Designing a nanobody against an Antarcticimicrobium globin

A histidine on one of the target's helices meets two greasy side chains of the starting nanobody at once, a phenylalanine and a leucine. The target is a globin from Antarcticimicrobium, possibly one domain of a larger protein. All structures and outcomes here come from computed predictions, not from measurements.

Target sequence: MLTNDLCETLPLVFQNKARIADRFYQAMFRLAPETRAHFGGGFGEQKSVFAMLIVKIAQSAGNPDALEQIARHMVEVHRRHGISAADFRIAGRALREALESSLSEGLTVRQLARWTRVADTLIQRMIALSD

Starting nanobody: QVQLVESGGGLVQPGGSLRLSCAASGFFIELSSMYWVRQAPGKGPEWLSHMKYDGSIKKYTDSVKGRFTISRDNAKNTLYLQMNSLKPDDTAVYYCVAKGFFSPGDLYWGQGTQVTVSS

The two are predicted to dock like this:
């Protein structure tokens, strides 16, 4: 359920979506350099699409059914590329790092913890859905 | 699994109109770049229009500019192509195409819908 406290933070998340996406990929490539090979000449577009995903996650934070559908989308679009549960665990670490580094100045510690919990919940569903 | 299913094709007289639909499942169309592509008999594929993930329309090819309009309904997860002032040269199989998450060659194609424009 999205609380009033989280609703107040939505504009800041939307304002920082591009930064979050950029820092996510920086962390991904540091933590798992081999993943860089998946993102040939179209990488700028992938970052922008991920920024739109950040918005969709933020809008869905209080709705478990919507978060489930996002998890299913993410697993399905990765399915034919051999992405594993271990890769999603690394992505979860990268996403947490991106949220913390992008939002810490504008959020309370409690608000940031709530957003990282939303991200963690999504990643755990993605892991559970991947075979 | 990702699926794209086109519909709305058929036989129409020159000057007529058709609206094609592309129902997507297994992914969110607002998180993908979407295209309409057609292939006429004996010709290579012609990429007609591109709607980016943010809803912006990148370009229409000159042969359809002003006559065709790409749009989408995110709630229905459906892409549309409104085709007006149809000409015999528009006769083709029309495909809906989604760009996958990875490199540019990562594409998902529908089965196509036939449009025939003749007297």
């Amino acid at each position: 359920m999205l609380t009033n406290d989280l609703c107040e933070t939505l504009p800041l998340v939307f304002q920082n979506k591009a930064r979050i996406a950029d820092r996510f990929y920086q962390a991904m490539f540091r933590l798992a350099p081999e993943t860089r090979a998946h993102f040939g000449g179209g990488f700028g577009e992938q970052k922008s699409v991920f920024a739109m995903l950040i918005v969709k996650i933020a809008q869905s934070a209080g709705n478990p059914d919507a978060l489930e559908q996002i998890a299913r989308h993410m697993v399905e679009v990765h399915r034919r590329h051999g992405i594993s549960a271990a890769d999603f665990r690394i992505a979860g670490r990268a996403l947490r790092e991106a949220l913390e580094s992008s939002l810490s100045e504008g959020l309370t510690v409690r608000q940031l913890a709530r957003w990282t919990r939303v991200a963690d919940t999504l990643i755990q569903r993605m892991i559970a859905l991947s075979d | 699994q990702v699926q794209l299913v086109e519909s709305g094709g058929g036989l129409v007289q020159p000057g007529g109109s058709l609206r094609l639909s592309c129902a997507a499942s297994g992914f969110f169309i607002e998180l993908s770049s979407m295209y309409w592509v057609r292939q006429a008999p004996g010709k290579g594929p012609e990429w007609l229009s591109h709607m980016k993930y943010d809803g912006s329309i990148k370009k229409y090819t000159d042969s359809v500019k002003g006559r065709f309009t790409i749009s989408r309904d995110n709630a229905k997860n459906t892409l549309y192509l409104q085709m007006n002032s149809l000409k015999p040269d528009d006769t083709a199989v029309y495909y809906c195409v989604a760009k996958g998450f990875f490199s540019p060659g990562d594409l998902y194609w529908g089965q196509g819908t036939q449009v025939t424009v003749s007297s």

Residues are numbered sequentially along each chain, without an antibody numbering scheme. The binder's CDR1 loop lies against target Leu53, Lys56 and His73, CDR2 meets the stretch from Glu45 to Met52, and CDR3 reaches His78, Arg80 and His81. Each variant is compared with the parent sequence, the best design up to that point.

1. Binder Tyr108, in CDR3, packs against and hydrogen-bonds to target Arg80. Does predicted binding drop with Tyr108→Ile? Yes, steeply, and the model cannot place the binder with confidence. Isoleucine has neither a hydroxyl nor a flat ring to lay against arginine, which may explain the loss.

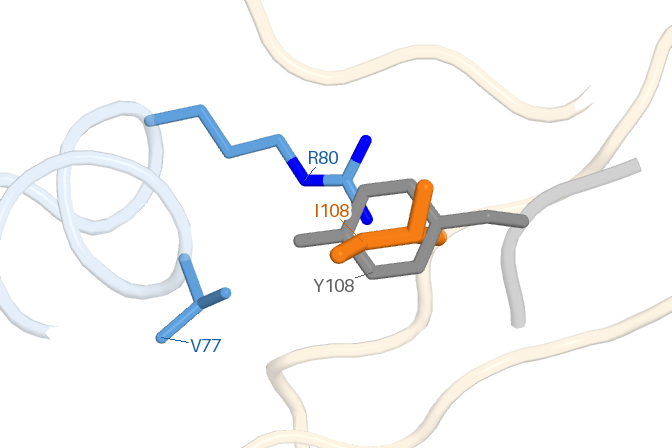
Tyr108→Ile beside target Val77 and Arg80, with the old side chain gray, the new one orange and target residues blue. The close-ups each come from a single predicted structure, whose polar contacts are dashed; a bond that most other predictions lack is treated as absent in the text.

2. In CDR3, Phe101 touches target Phe39 and His78 and makes a backbone hydrogen bond to Gln46, while Asp106 forms a salt bridge with Arg80 and a hydrogen bond with His81. Is predicted binding lower or higher after Phe101→Tyr and Asp106→Glu? Much lower, with no reliable pose. An added hydroxyl or a longer acid could each upset a close fit, but their effects cannot be separated.

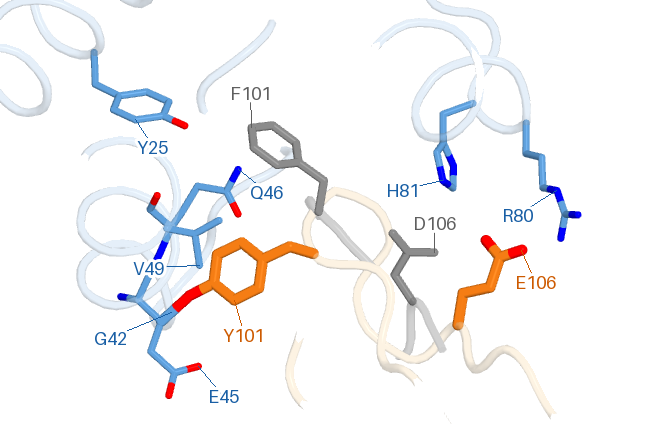
Phe101→Tyr and Asp106→Glu, with target residues including Gln46, Arg80 and His81.

3. In CDR1, Gly26 grazes target His73 and Glu76, and Glu30 pairs with Lys56; Tyr108 still rests on Arg80. Should Gly26→His, Glu30→Asp and Tyr108→Trp be expected to leave binding intact, or change it? Change it, for the better. His26 packs against Arg72, Asp30 keeps the salt bridge, and Trp108 covers Val77 as well as Arg80. Nearby, Phe101 trades Phe39 for Glu45 and Val49, while Val2 and Ser103 lose backbone hydrogen bonds. Broader packing may be responsible, though no single swap can take the credit. All three enter the parent sequence.

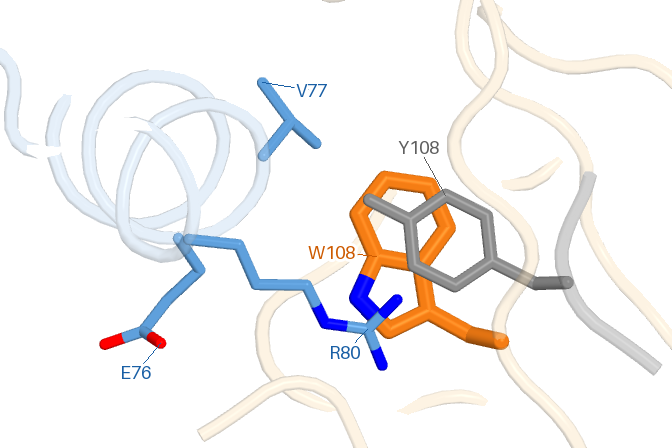
Tyr108→Trp beside target Glu76, Val77 and Arg80.

4. In CDR1, Phe28 lies on target Lys56, Gln69, Ile70 and His73, and Leu31 on Val49, Met52, Leu53, Lys56 and His73; Trp108 covers Val77 and Arg80. Do Phe28→Met, Leu31→His and Trp108→Asp help or hurt in the model? They hurt badly, leaving no trustworthy pose. Polar groups replacing two packing side chains are plausible culprits, but the blame cannot be assigned.

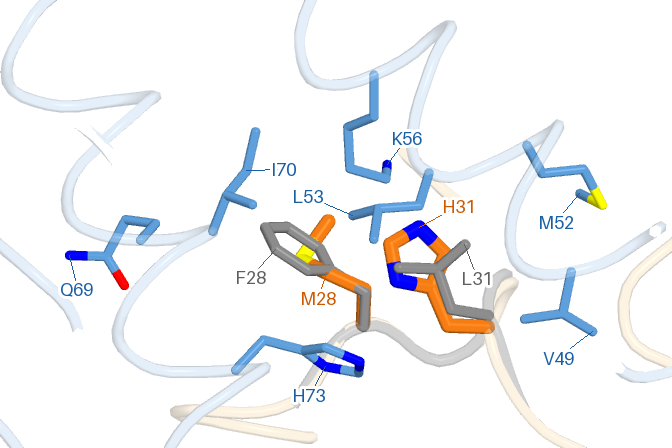
Leu31→His and Phe28→Met laid onto the earlier design's pose, near target Met52, Leu53, Lys56, Ile70 and His73.

5. Besides packing, Phe28 hydrogen-bonds through its backbone to target His73. Does computed binding drop with Phe28→Asn alone? Yes, sharply, and the binder's placement becomes uncertain. A side chain both short and polar probably covers too little of the surface between Lys56 and His73.

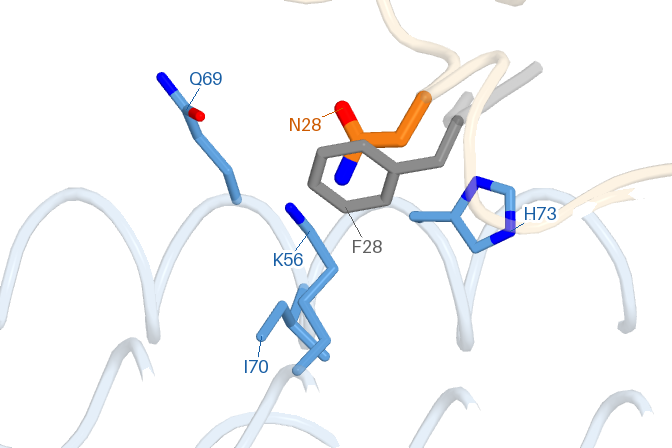
Phe28→Asn among target Lys56, Gln69, Ile70 and His73.

6. Pro104, in CDR3, leans on target Phe39. Is predicted binding lower or higher after Pro104→Asp? Lower. The aspartate finds no lasting partner, Phe101 loses target Glu45, and Ser103 loses His81. Those neighboring losses suggest that proline's rigid ring helps shape the loop.

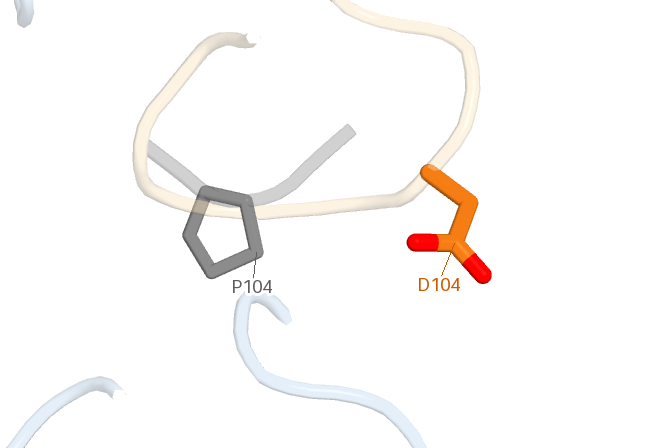
Pro104→Asp, with the old binder laid onto the new pose and no target residue close enough to draw.

7. Leu31 sits against the patch around target Met52 and Leu53, and Phe102, in CDR3, touches Met74 and His78. Should Leu31→Met with Phe102→Ile be expected to preserve binding, or change it? Change it, for the worse. Met31 keeps leucine's partners, while Ile102 touches His78 and His81 instead of Met74, and Ser103 loses His81. The shift in CDR3 may matter, but methionine could also fit less snugly.

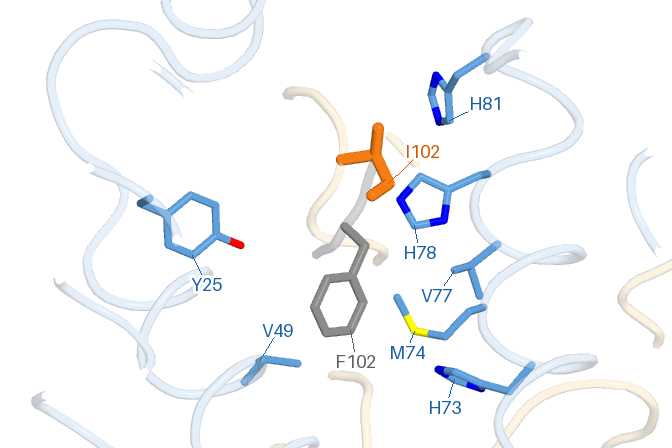
Phe102→Ile, with target residues including Met74, His78 and His81.

8. Leu31 nestles among target Val49, Met52, Leu53, Lys56 and His73. Does Leu31→Phe help or hurt predicted binding? It hurts greatly, and no dependable pose emerges. Both residues are hydrophobic, so the ring is probably too bulky for this space.

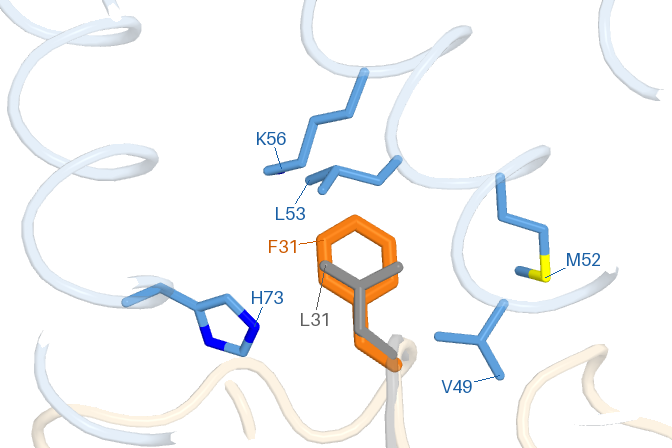
Leu31→Phe among target Val49, Met52, Leu53, Lys56 and His73.

9. Ser103, in CDR3, packs against target His81. Does modelled binding drop with Ser103→Pro? No, it climbs. Proline keeps the His81 contact, and Phe101 makes a backbone hydrogen bond to Gln46, although Phe102 stops packing on His78. Back-to-back prolines may hold the loop in a shape that suits the site. Pro103 joins the parent sequence.

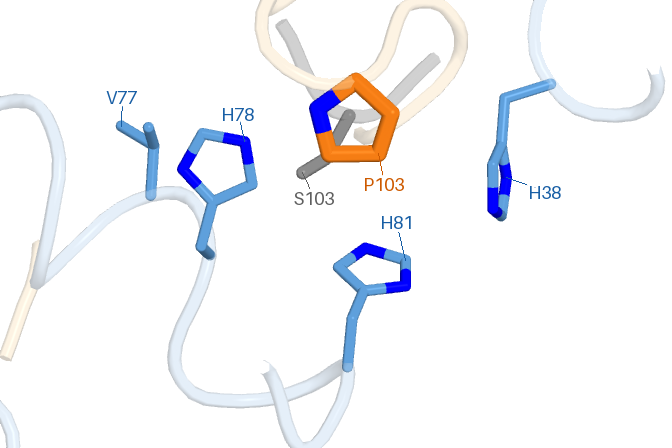
Ser103→Pro near target His38, Val77, His78 and His81.

10. Phe28 still spans target Lys56, Gln69, Ile70 and His73. Is predicted binding lower or higher after Phe28→Gln? Neither; it is essentially the same. Gln28 packs on Lys56 and His73, keeps the backbone bond and adds a hydrogen bond to Lys56. Asp30 gains packing on Lys56, while Phe102 loses Leu53. Being longer than asparagine, glutamine may reach far enough to offset the missing ring. The parent sequence keeps Phe28.

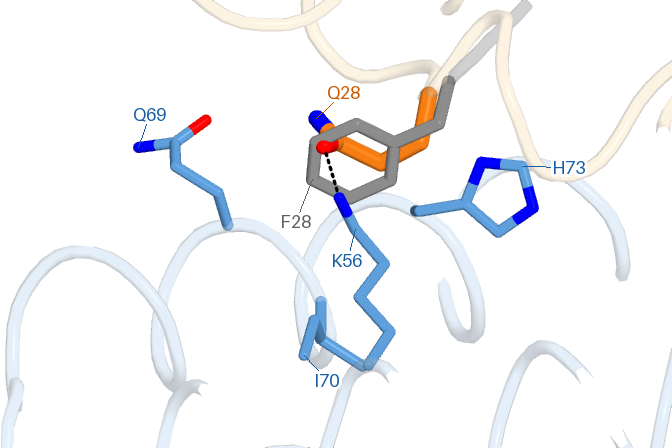
Phe28→Gln with target Lys56, Gln69, Ile70 and His73.

11. Phe28 has those same partners, and Pro104 now rests on target Phe39 and Gln46. Should Phe28→Tyr and Pro104→Ser be expected to leave binding intact, or change it? Change it, for the worse. Tyr28 reproduces phenylalanine's contacts and Phe102 picks up Val77, but Ser104 only brushes Gln46. Losing the proline is the likelier cause, given the earlier aspartate result, though tyrosine may contribute.

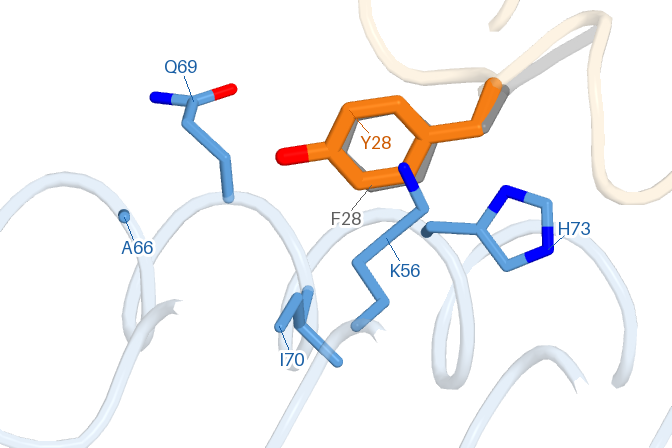
Phe28→Tyr near target Lys56, Ala66, Gln69, Ile70 and His73.

12. Leu31 links target Met52 and Leu53 with Lys56 and His73. Does Leu31→Val help or hurt in the prediction? It hurts. Valine keeps Met52 and Leu53 but no longer reaches the other two. Taken with the phenylalanine result, this suggests a space sized for leucine.

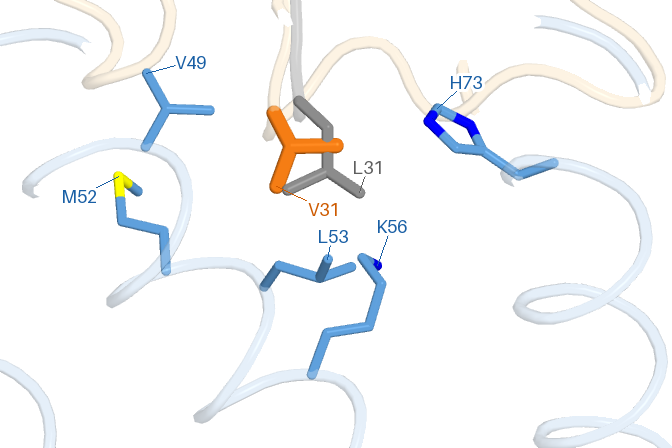
Leu31→Val among target Val49, Met52, Leu53, Lys56 and His73.

13. Phe27, in CDR1, packs against target His73, and Pro103 against His81. Does predicted binding drop with Phe27→Gly and Pro103→Leu? Yes, a long way, and the model settles on no convincing pose. One swap removes a ring and both free up the backbone, so either loop could be at fault.

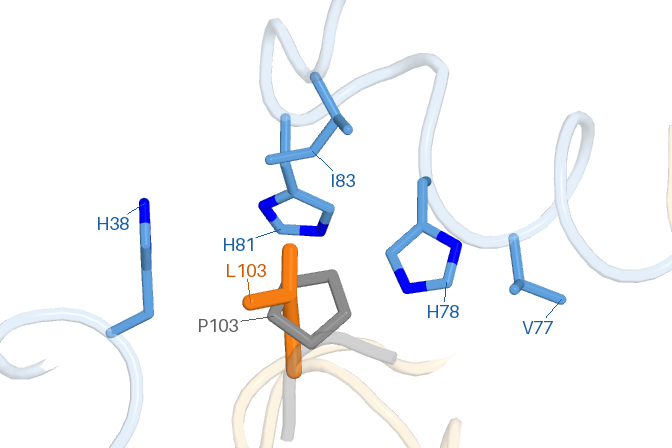
Pro103→Leu, with target residues including Val77, His78 and His81.

14. Phe28 covers target Ile70 and His73, alongside Gln69 and Lys56. Is computed binding lower or higher after Phe28→Glu? Far lower, with no credible pose, despite the nearby lysine. Since the similarly shaped glutamine is tolerated, the charge is the likely problem, perhaps because it would be partly buried or close to binder Asp30.

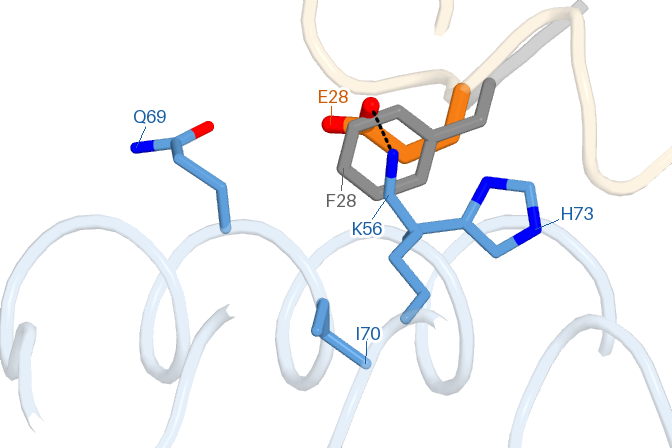
Phe28→Glu beside target Lys56, Gln69, Ile70 and His73.

15. Phe28 holds its usual contacts, while Phe102 now packs on target Val49, Phe50, Leu53 and Met74, with a backbone hydrogen bond to His78. Should Phe28→Leu and Phe102→Leu be expected to preserve binding, or change it? Change it, for the better. Leu28 retains Lys56, Ile70 and His73, backbone bond included, and Leu102 retains Val49, Phe50 and Leu53. The backbone bonds to His78 and Gln46 disappear, but Pro103 gains Val77 and His78. Smaller hydrophobic side chains may let the loops seat better, though neither swap is tested alone. Both pass into the parent sequence.

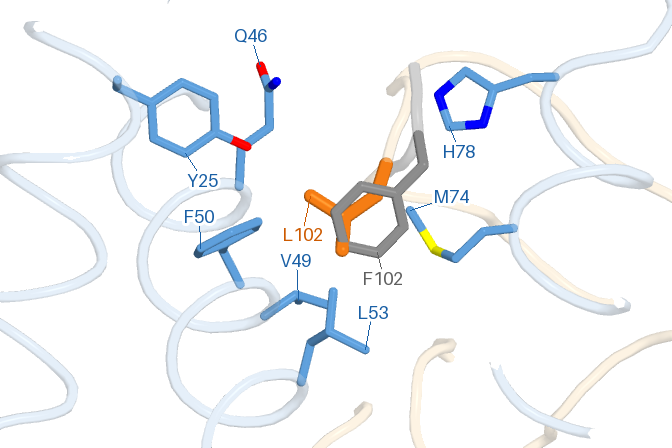
Phe102→Leu, with target residues including Val49, Phe50, Leu53 and Met74.

16. Trp108 now packs against target Val77. Does Trp108→Ile help or hurt predicted binding? It hurts severely. Isoleucine scarcely reaches Arg80 and leaves Val77, and His26 loses Arg72. As with the earlier isoleucine, a broad ring seems to supply coverage that a compact side chain cannot.

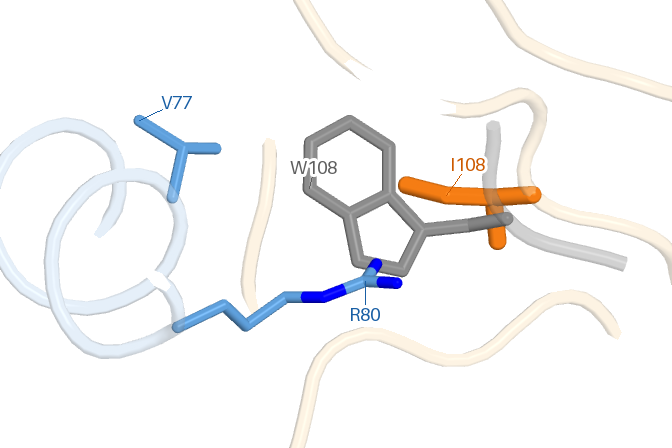
Trp108→Ile beside target Val77 and Arg80.

The best design overall is variant 15, carrying Gly26→His, Phe28→Leu, Glu30→Asp, Phe102→Leu, Ser103→Pro and Tyr108→Trp. Its interface is modelled with confidence, and it is predicted to bind far better than the starting nanobody.

Final sequence: QVQLVESGGGLVQPGGSLRLSCAASHFLIDLSSMYWVRQAPGKGPEWLSHMKYDGSIKKYTDSVKGRFTISRDNAKNTLYLQMNSLKPDDTAVYYCVAKGFLPPGDLWWGQGTQVTVSS

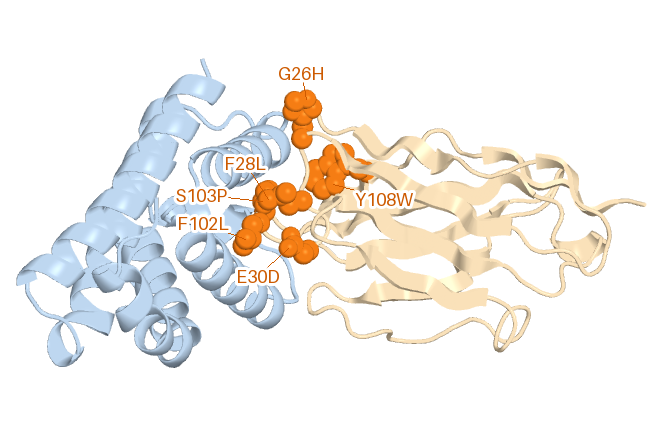
The whole final complex, with the target pale blue, the binder pale orange and side chains that differ from the start as orange spheres.

What does this target want from a binder? The predictions favor well-fitted hydrophobic side chains from both CDR1 and CDR3: leucine at binder position 31 against target Met52, Leu53 and His73, leucine at 102 against Val49 and Phe50, and an aromatic ring at 108 near Val77 and Arg80. Position 28, over His73, accepts phenylalanine or glutamine and holds leucine in the best design. Prolines are favored at 103 and 104, probably for loop shape as well as packing.

The best model also pairs Asp30 with target Lys56 and Asp106 with Arg80, and packs His26, Phe27, Tyr53 and Phe101 against the target, although none of these is tested alone. The predictions argue against asparagine or glutamate at 28, phenylalanine or valine at 31, isoleucine at 108, and giving up Pro104.